We started from a 75-residue minibinder, modelled with two helices and an N-terminal loop lying against its target, a DUF4189 domain-containing protein from Xanthomonas.

The target sequence was: MKEISMNVKIIIFFLTLMSTFSATAEQGCPPGQYPIGGQGVAACAPIPQGGSGQQDPRPIGKWIRTWGAVAHDPQNGILGVSLGKLSKREAEKDALNKCLEGGGADCKAWESYQNQCAAIAGPQKDGRDVPGAPYFARGPSLEDVQNTAKVGCASASGLTCAVLYSACSEPIFKSY

The starting binder was: QEYYVSEEDLELAFYMLKMGGSSMSPKMRAELAAYLRELAREEPERVRIEGDELVIGGRRVRLDESFLEEVRRPA

Modelled complex:
């Protein structure tokens, strides 16, 4: 008697919840709340208003730093790269995994960076990558690090160099 | 006692502006402009617009007029 009703309520509740889920992609948070997760993370927190504190002088959110990292297998010339991780350890682990997945056999963490842009340049001949040590540069401007990497690579190798990789470790905005 | 934002937060905002150029998404650009607008309101001696430059934490960065207008936009 009640057992069938309770099972149906559980099933209906579950189905209703799933239907609600399918209607709300990127809808954001309910009124009075703001997103606190990064890209692709659905999480909300109360906006500091109307509480016992009345007026919170803090900003409506905070920028969260992210890490990038590079791993290298110099014997095979394989680079693994990582971007957008919330810790140095995660960035280095991801870069190592990417280096191994790319065919590296003896991959090691090489460089990491935060709040910056980075570039890697390598020597070329006739528009093709050739064997040689890559050159890493970091700094606040993507264009400047690309140029620094190419110049440093050319100075070290005596060859024309090209940018193999460049990125900026862009912070994630986290609303309060 | 605690102030609106730390020096580390101002430094981060400065580096985001230096990275920002053509590589900042329109969404991030709007969020950053709103953030800077609030900082300028709350701590005008640390964050303010002077001509075509933003002054932030004792550093200066030249920004395009459309971005500066977003920072100036009234509440």
């Amino acid at each position: 008697m009640k057992e069938i009703s309770m099972n149906v309520k559980i099933i209906i509740f579950f189905l209703t919840l799933m239907s609600t889920f399918s209607a709300t992609a990127e809808q954001g948070c309910p009124p009075g709340q703001y997103p606190i997760g990064g890209q692709g993370v659905a999480a909300c927190a109360p906006i500091p208003q109307g509480g016992s504190g009345q007026q919170d002088p803090r900003p409506i959110g905070k920028w969260i730093r992210t890490w990038g990292a590079v791993a290298h297998d110099p014997q095979n010339g394989i680079l693994g790269v990582s971007l957008g991780k919330l810790s140095k350890r995660e960035a280095e682990k991801d870069a190592l995994n990417k280096c191994l997945e790319g065919g590296g056999a003896d991959c090691k963490a090489w460089e990491s960076y935060q709040n910056q842009c980075a570039a890697i340049a390598g020597p070329q001949k006739d528009g093709r990558d050739v064997p040689g040590a890559p050159y890493f540069a970091r700094g606040p401007s993507l264009e400047d690090v690309q140029n620094t990497a190419k110049v440093g690579c050319a100075s070290a190798s005596g060859l024309t160099c090209a940018v193999l990789y460049s990125a900026c470790s862009e912070p994630i905005f986290k609303s309060y | 006692q605690e102030y609106y934002v730390s020096e580390e937060d101002l430094e981060l905002a400065f580096y985001m502006l230096k990275m920002g150029g053509s590589s900042m998404s329109p969404k991030m650009r709007a969020e950053l402009a709103a953030y800077l607008r609030e900082l300028a309101r709350e701590e005008p001696e640390r964050v303010r617009i002077e001509g075509d430059e933003l002054v932030i934490g004792g550093r200066r960065v030249r920004l395009d007029e459309s971005f500066l207008e977003e920072v100036r936009r009234p509440a």

Every structure and every shift in binding here came from computation, and none was checked by experiment.

On the binder's first helix, Leu12 and Met16 rested against target Trp63 and Pro171, while Glu8 and Asp9 formed salt bridges with target Arg65 and Lys62, respectively. From the second helix, Met28, Glu31, Leu32 and Tyr35 gathered around the same tryptophan. Each new design carried one binder mutation and was compared with its parent, the best design up to that point.

The first design had phenylalanine in place of Tyr35, which lay against target Trp63 and Phe173. For this variant, we'd expect binding to be weaker than the parent's. Only a hydroxyl was removed, yet the binder could not be placed reliably, and the original contacts didn't explain why. We kept the parent.

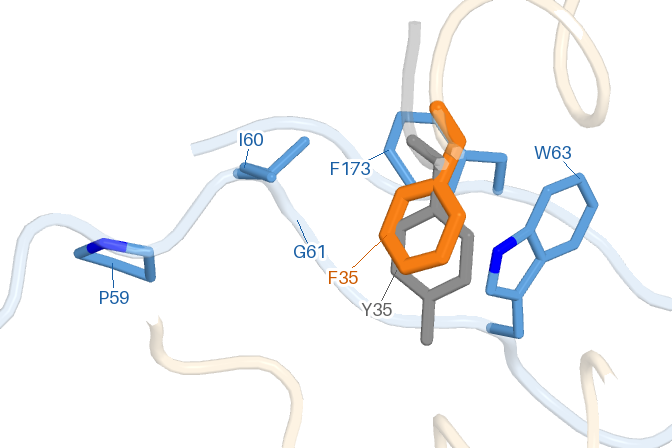
Phenylalanine (orange) in place of binder Tyr35 (gray), with target residues in blue, including Ile60, Trp63 and Phe173. The close-ups each come from a single predicted structure, whose polar contacts are dashed; the description keeps to bonds found in a majority of the models.

Next came aspartate in place of Met16, the first-helix residue touching target Trp63 and Pro171. In the prediction, this looked like a far worse binder than the parent. No dependable pose emerged. A short, charged side chain probably paid heavily for shedding water beside those two rings.

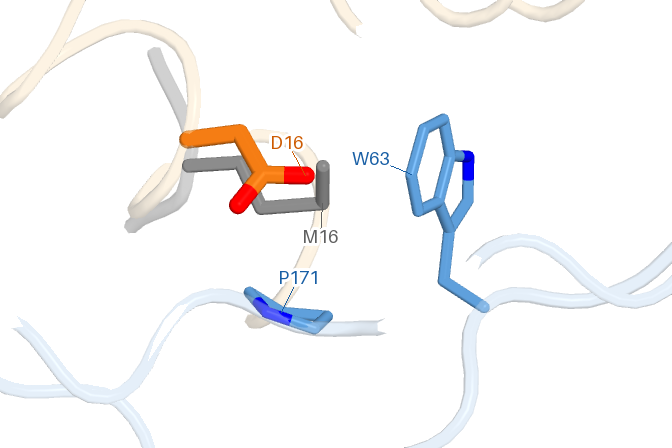
Aspartate in place of Met16, overlaid on the parent's pose beside target Trp63 and Pro171.

Then we had tyrosine in place of Asp9, the salt-bridge partner of target Lys62. As modelled, the mutation made the binder much less sticky toward the target. Its position became uncertain, and either the lost charge or the bulk of the ring could have been responsible.

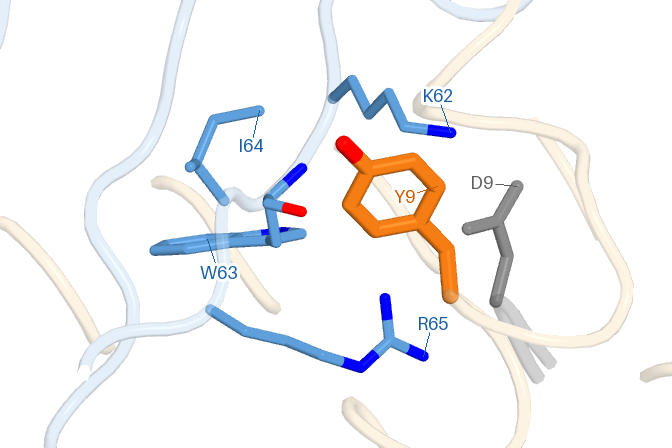
Tyrosine in place of Asp9, overlaid on the parent's pose near target Lys62, Trp63 and Arg65.

On the second helix, phenylalanine went in place of Met28, which contacted target Trp63 and Glu170. The verdict on predicted affinity was an improvement over the parent. Phe28 kept both contacts and also reached target Pro171. Elsewhere, binder Lys18 met target Pro140, while binder Asp9 lost its salt bridge. A flat, rigid ring plausibly fitted the tryptophan and proline surface better than flexible methionine did. This design became the parent.

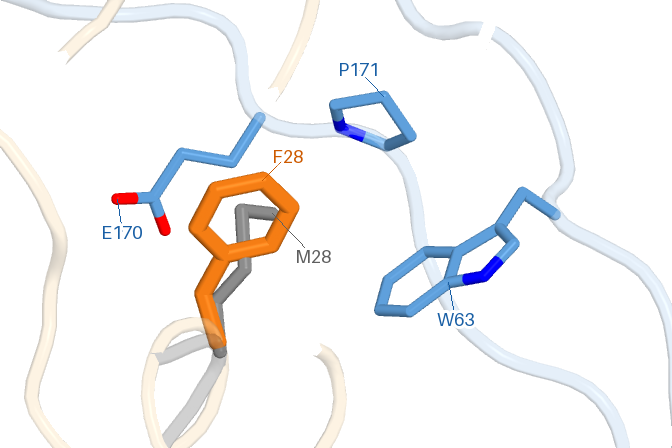
Phenylalanine in place of Met28, with the old binder overlaid on the new pose beside target Trp63, Glu170 and Pro171.

In the N-terminal loop came glutamine in place of Tyr4, which lay along target Pro57, Arg58 and Pro59 and hydrogen-bonded to the backbone of Arg58. Here we'd expect binding on par with the parent's. Gln4 made no lasting contact, and binder Lys18 left target Pro140, but binder Tyr3 gained a hydrogen bond to the backbone of target Gly61. That bond may have offset the losses. The mutation was not carried forward.

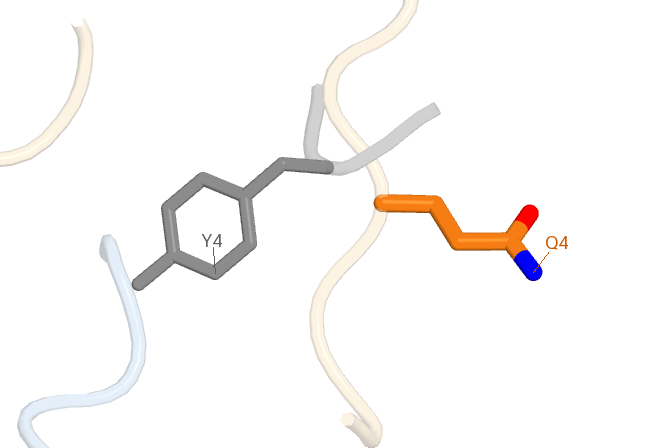
Glutamine in place of Tyr4, with the old binder overlaid on the new pose and no target residue near enough to draw.

The next design put tryptophan in place of Glu31, which in the parent leaned on target Trp63 and Phe173. It looked like a much poorer binder in the prediction, and had no trustworthy pose. Aromatic neighbours can make another ring seem attractive, but there may have been too little room for one.

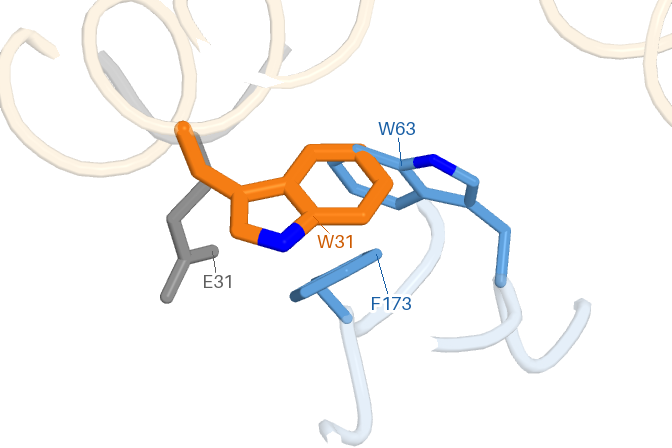
Tryptophan in place of Glu31, overlaid on the parent's pose beside target Trp63 and Phe173.

Back on the first helix, alanine went in place of Met19, which touched target Asn115 and Gln116. This left the modelled binder far less sticky, with no clear seat on the target. A lone methyl group presumably couldn't reach the surface that methionine had covered.

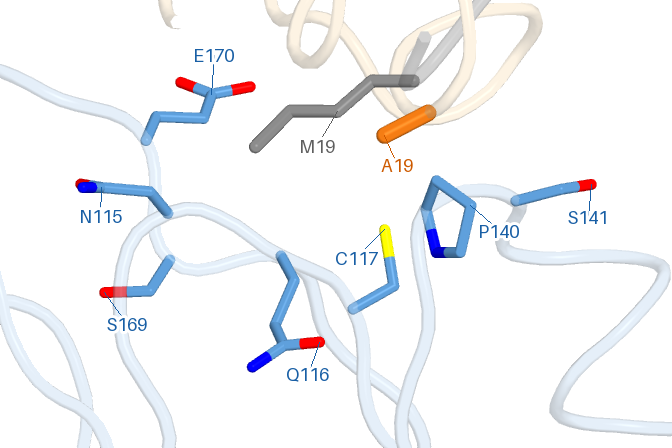
Alanine in place of Met19, with target residues including Asn115, Gln116 and Pro140.

We then saw tyrosine in place of Glu31, the neighbour of target Trp63 and Phe173. Predicted affinity showed a steep decline from the parent, and the pose was again unresolved. Two aromatics had now fared alike, suggesting that this position disfavored bulk, benefited from glutamate's charge, or both.

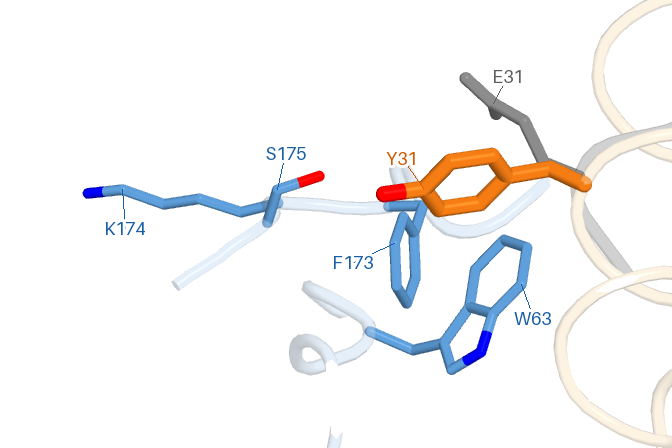
Tyrosine in place of Glu31, overlaid on the parent's pose near target Trp63, Phe173 and Lys174.

Another design had valine in place of Tyr4, whose ring lay along target Pro57 through Pro59. For this variant, binding was expected to be stronger than the parent's. Val4 touched only Pro57 of that stretch, and the pose shifted. Binder Tyr3 met target Arg58, and binder Asp9 settled against target Trp63, hydrogen-bonding to its backbone. Meanwhile, binder Met16 left that tryptophan, and binder Met19 left target Asn115 and Gln116. Since glutamine had brought no gain, removing the ring seemed insufficient, and valine's compact, branched shape may have favored the new seating. The parent now carried Val4 and Phe28.

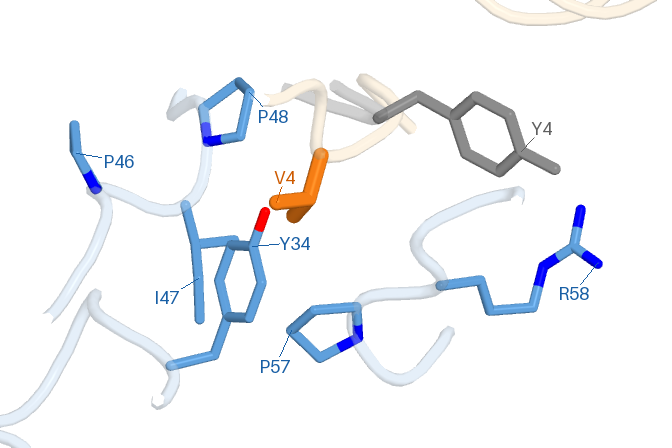
Valine in place of Tyr4, with the old binder overlaid on the new pose and target residues including Pro57 and Arg58.

On that parent came arginine in place of Met19, which now rested on target Cys117 and Cys168. The mutation rendered the binder much less sticky in the calculation, and no reliable pose was found. Alanine had lacked length, whereas arginine had length but added charge, so the site seemed to prefer a long, nonpolar side chain.

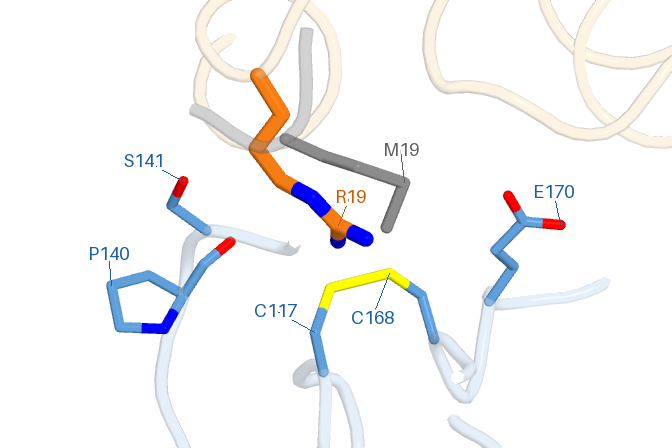
Arginine in place of Met19, with target residues including Cys117, Cys168 and Glu170.

Next was arginine in place of Phe28, the ring against target Trp63, Glu170 and Pro171. Computed affinity fell far below the parent's. Arginine could in principle have paired with the glutamate, but no convincing complex appeared. With phenylalanine ahead of methionine too, nonpolar coverage was probably what mattered here.

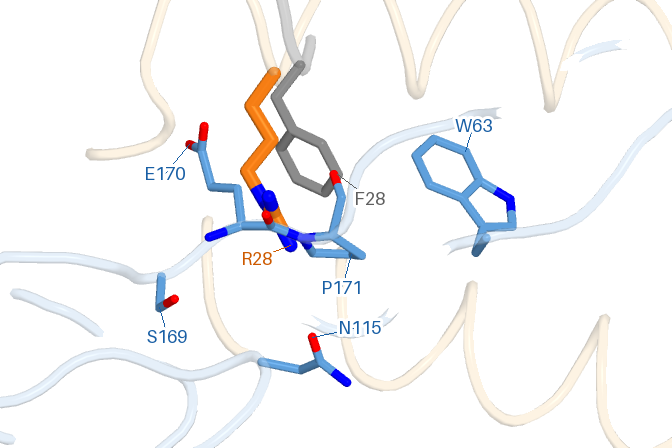
Arginine in place of Phe28, overlaid on the parent's pose near target Trp63, Glu170 and Pro171.

One helical turn along, asparagine went in place of Leu32, whose only target partner was Trp63. We'd expect this variant to bind far more weakly than the parent. Its placement was uncertain, but a shorter, polar amide was likely a poor substitute for leucine's hydrocarbon against the tryptophan.

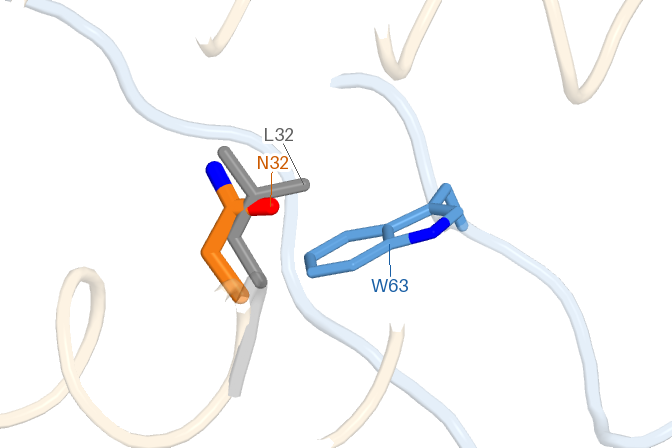
Asparagine in place of Leu32, overlaid on the parent's pose beside target Trp63.

Then came arginine in place of Glu8, whose backbone hydrogen-bonded to target Arg65. As modelled, it looked like a much worse binder than the parent. Arg8 sat close to that arginine, and the pose shifted. Binder Met16 and Met19 regained target Trp63 and Gln116, respectively, but binder Asp9 lost its hold on Trp63, and binder Leu12 left target Asn115. Repulsion between the positive charges was the likely cause.

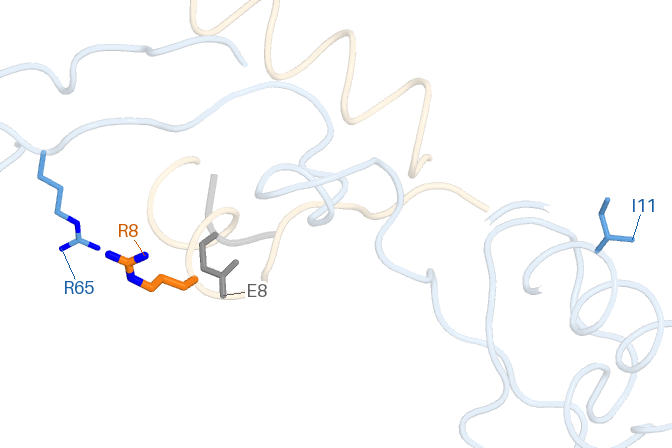
Arginine in place of Glu8, with target Ile11 and Arg65.

Phenylalanine in place of Tyr35 then came up again, with the tyrosine now touching target Ile60, Trp63 and Phe173. The mutation was predicted to make the binder stickier than the parent. Phe35 kept all those partners. Binder Val4 gained contact with target Arg58 and Ile60, including a backbone-to-backbone hydrogen bond with the latter, while binder Tyr3 and Leu39 lost their respective contacts with those residues. The same mutation had set the starting design back, so context apparently mattered. Perhaps, in the shifted pose, dropping the hydroxyl let the loop settle against target Ile60. Phe35 joined Val4 and Phe28 in the parent.

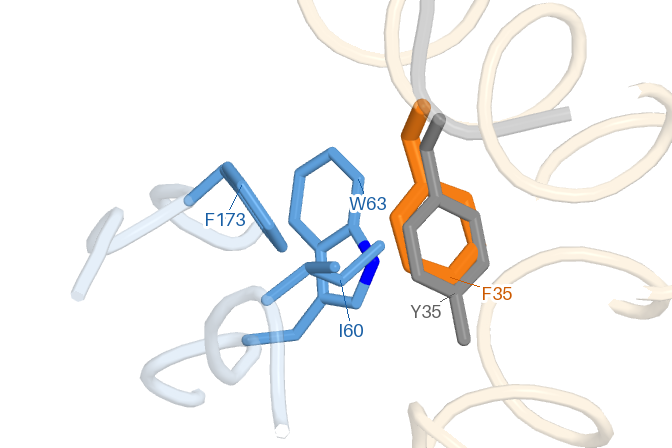
Phenylalanine in place of Tyr35, with target Ile60, Trp63 and Phe173.

Near the binder's tip, proline went in place of Glu2, which only grazed target Pro57. Predicted affinity showed no real departure from the parent. Pro2 merely brushed target Asp56 and Pro57, so the position was probably too peripheral to matter much. We kept Glu2.

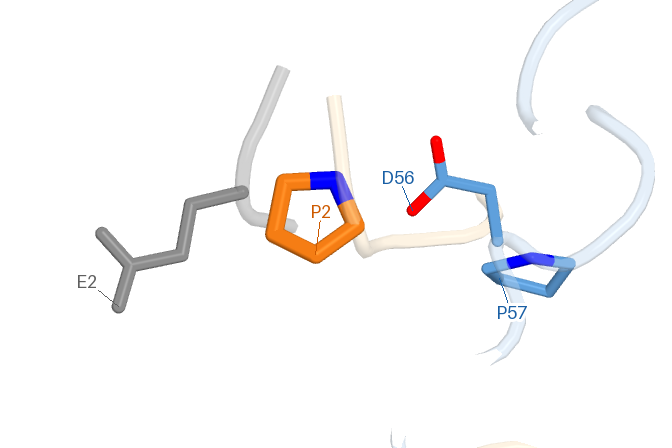
Proline in place of Glu2, with target Asp56 and Pro57.

We also had leucine in place of Phe35, which sat against target Ile60, Trp63 and Phe173. For this variant, expected binding was far weaker than the parent's, and no pose could be trusted. Leucine was still hydrophobic, so the loss pointed to a need for an aromatic ring's breadth and flatness.

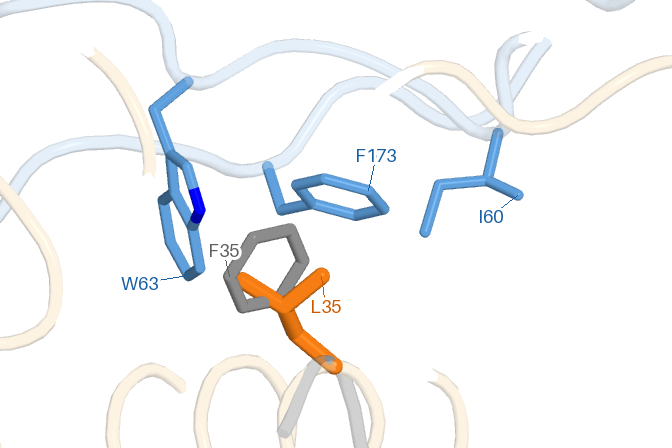
Leucine in place of Phe35, overlaid on the parent's pose beside target Ile60, Trp63 and Phe173.

The best design overall therefore carried valine in place of Tyr4 and phenylalanine in place of both Met28 and Tyr35. It was predicted to bind far better than the starting design, and its interface was modelled with confidence.

Its sequence was: QEYVVSEEDLELAFYMLKMGGSSMSPKFRAELAAFLRELAREEPERVRIEGDELVIGGRRVRLDESFLEEVRRPA

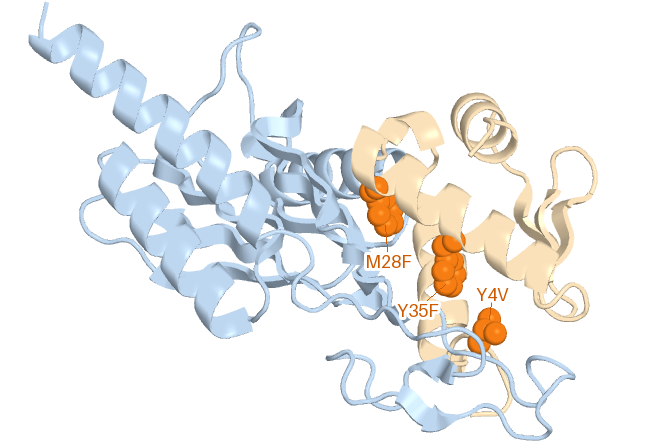
The whole final complex, with the target pale blue, the binder pale orange, and binder Val4, Phe28 and Phe35 as orange spheres.

So what did this target want? Above all, the predictions favored nonpolar cover for its Trp63 and the nearby Ile60, Pro171 and Phe173. On the binder, that meant phenylalanine at 28, leucine at 32 and an aromatic ring at 35, where phenylalanine beat tyrosine only with the other two mutations present. Leu12, which was never varied, and Met16 extended that surface, while a long, uncharged side chain at 19 reached target Cys117 and Cys168.

Around that core, the predictions favored acidic residues at binder positions 8 and 9, near target Lys62 and Arg65, and a compact valine at 4, where the loop's backbone paired with target Ile60. The things to avoid were charged or polar groups in the nonpolar patch, trimming the side chain at 19 or replacing the ring at 35, aromatics at 9 or 31, and a positive charge facing target Arg65.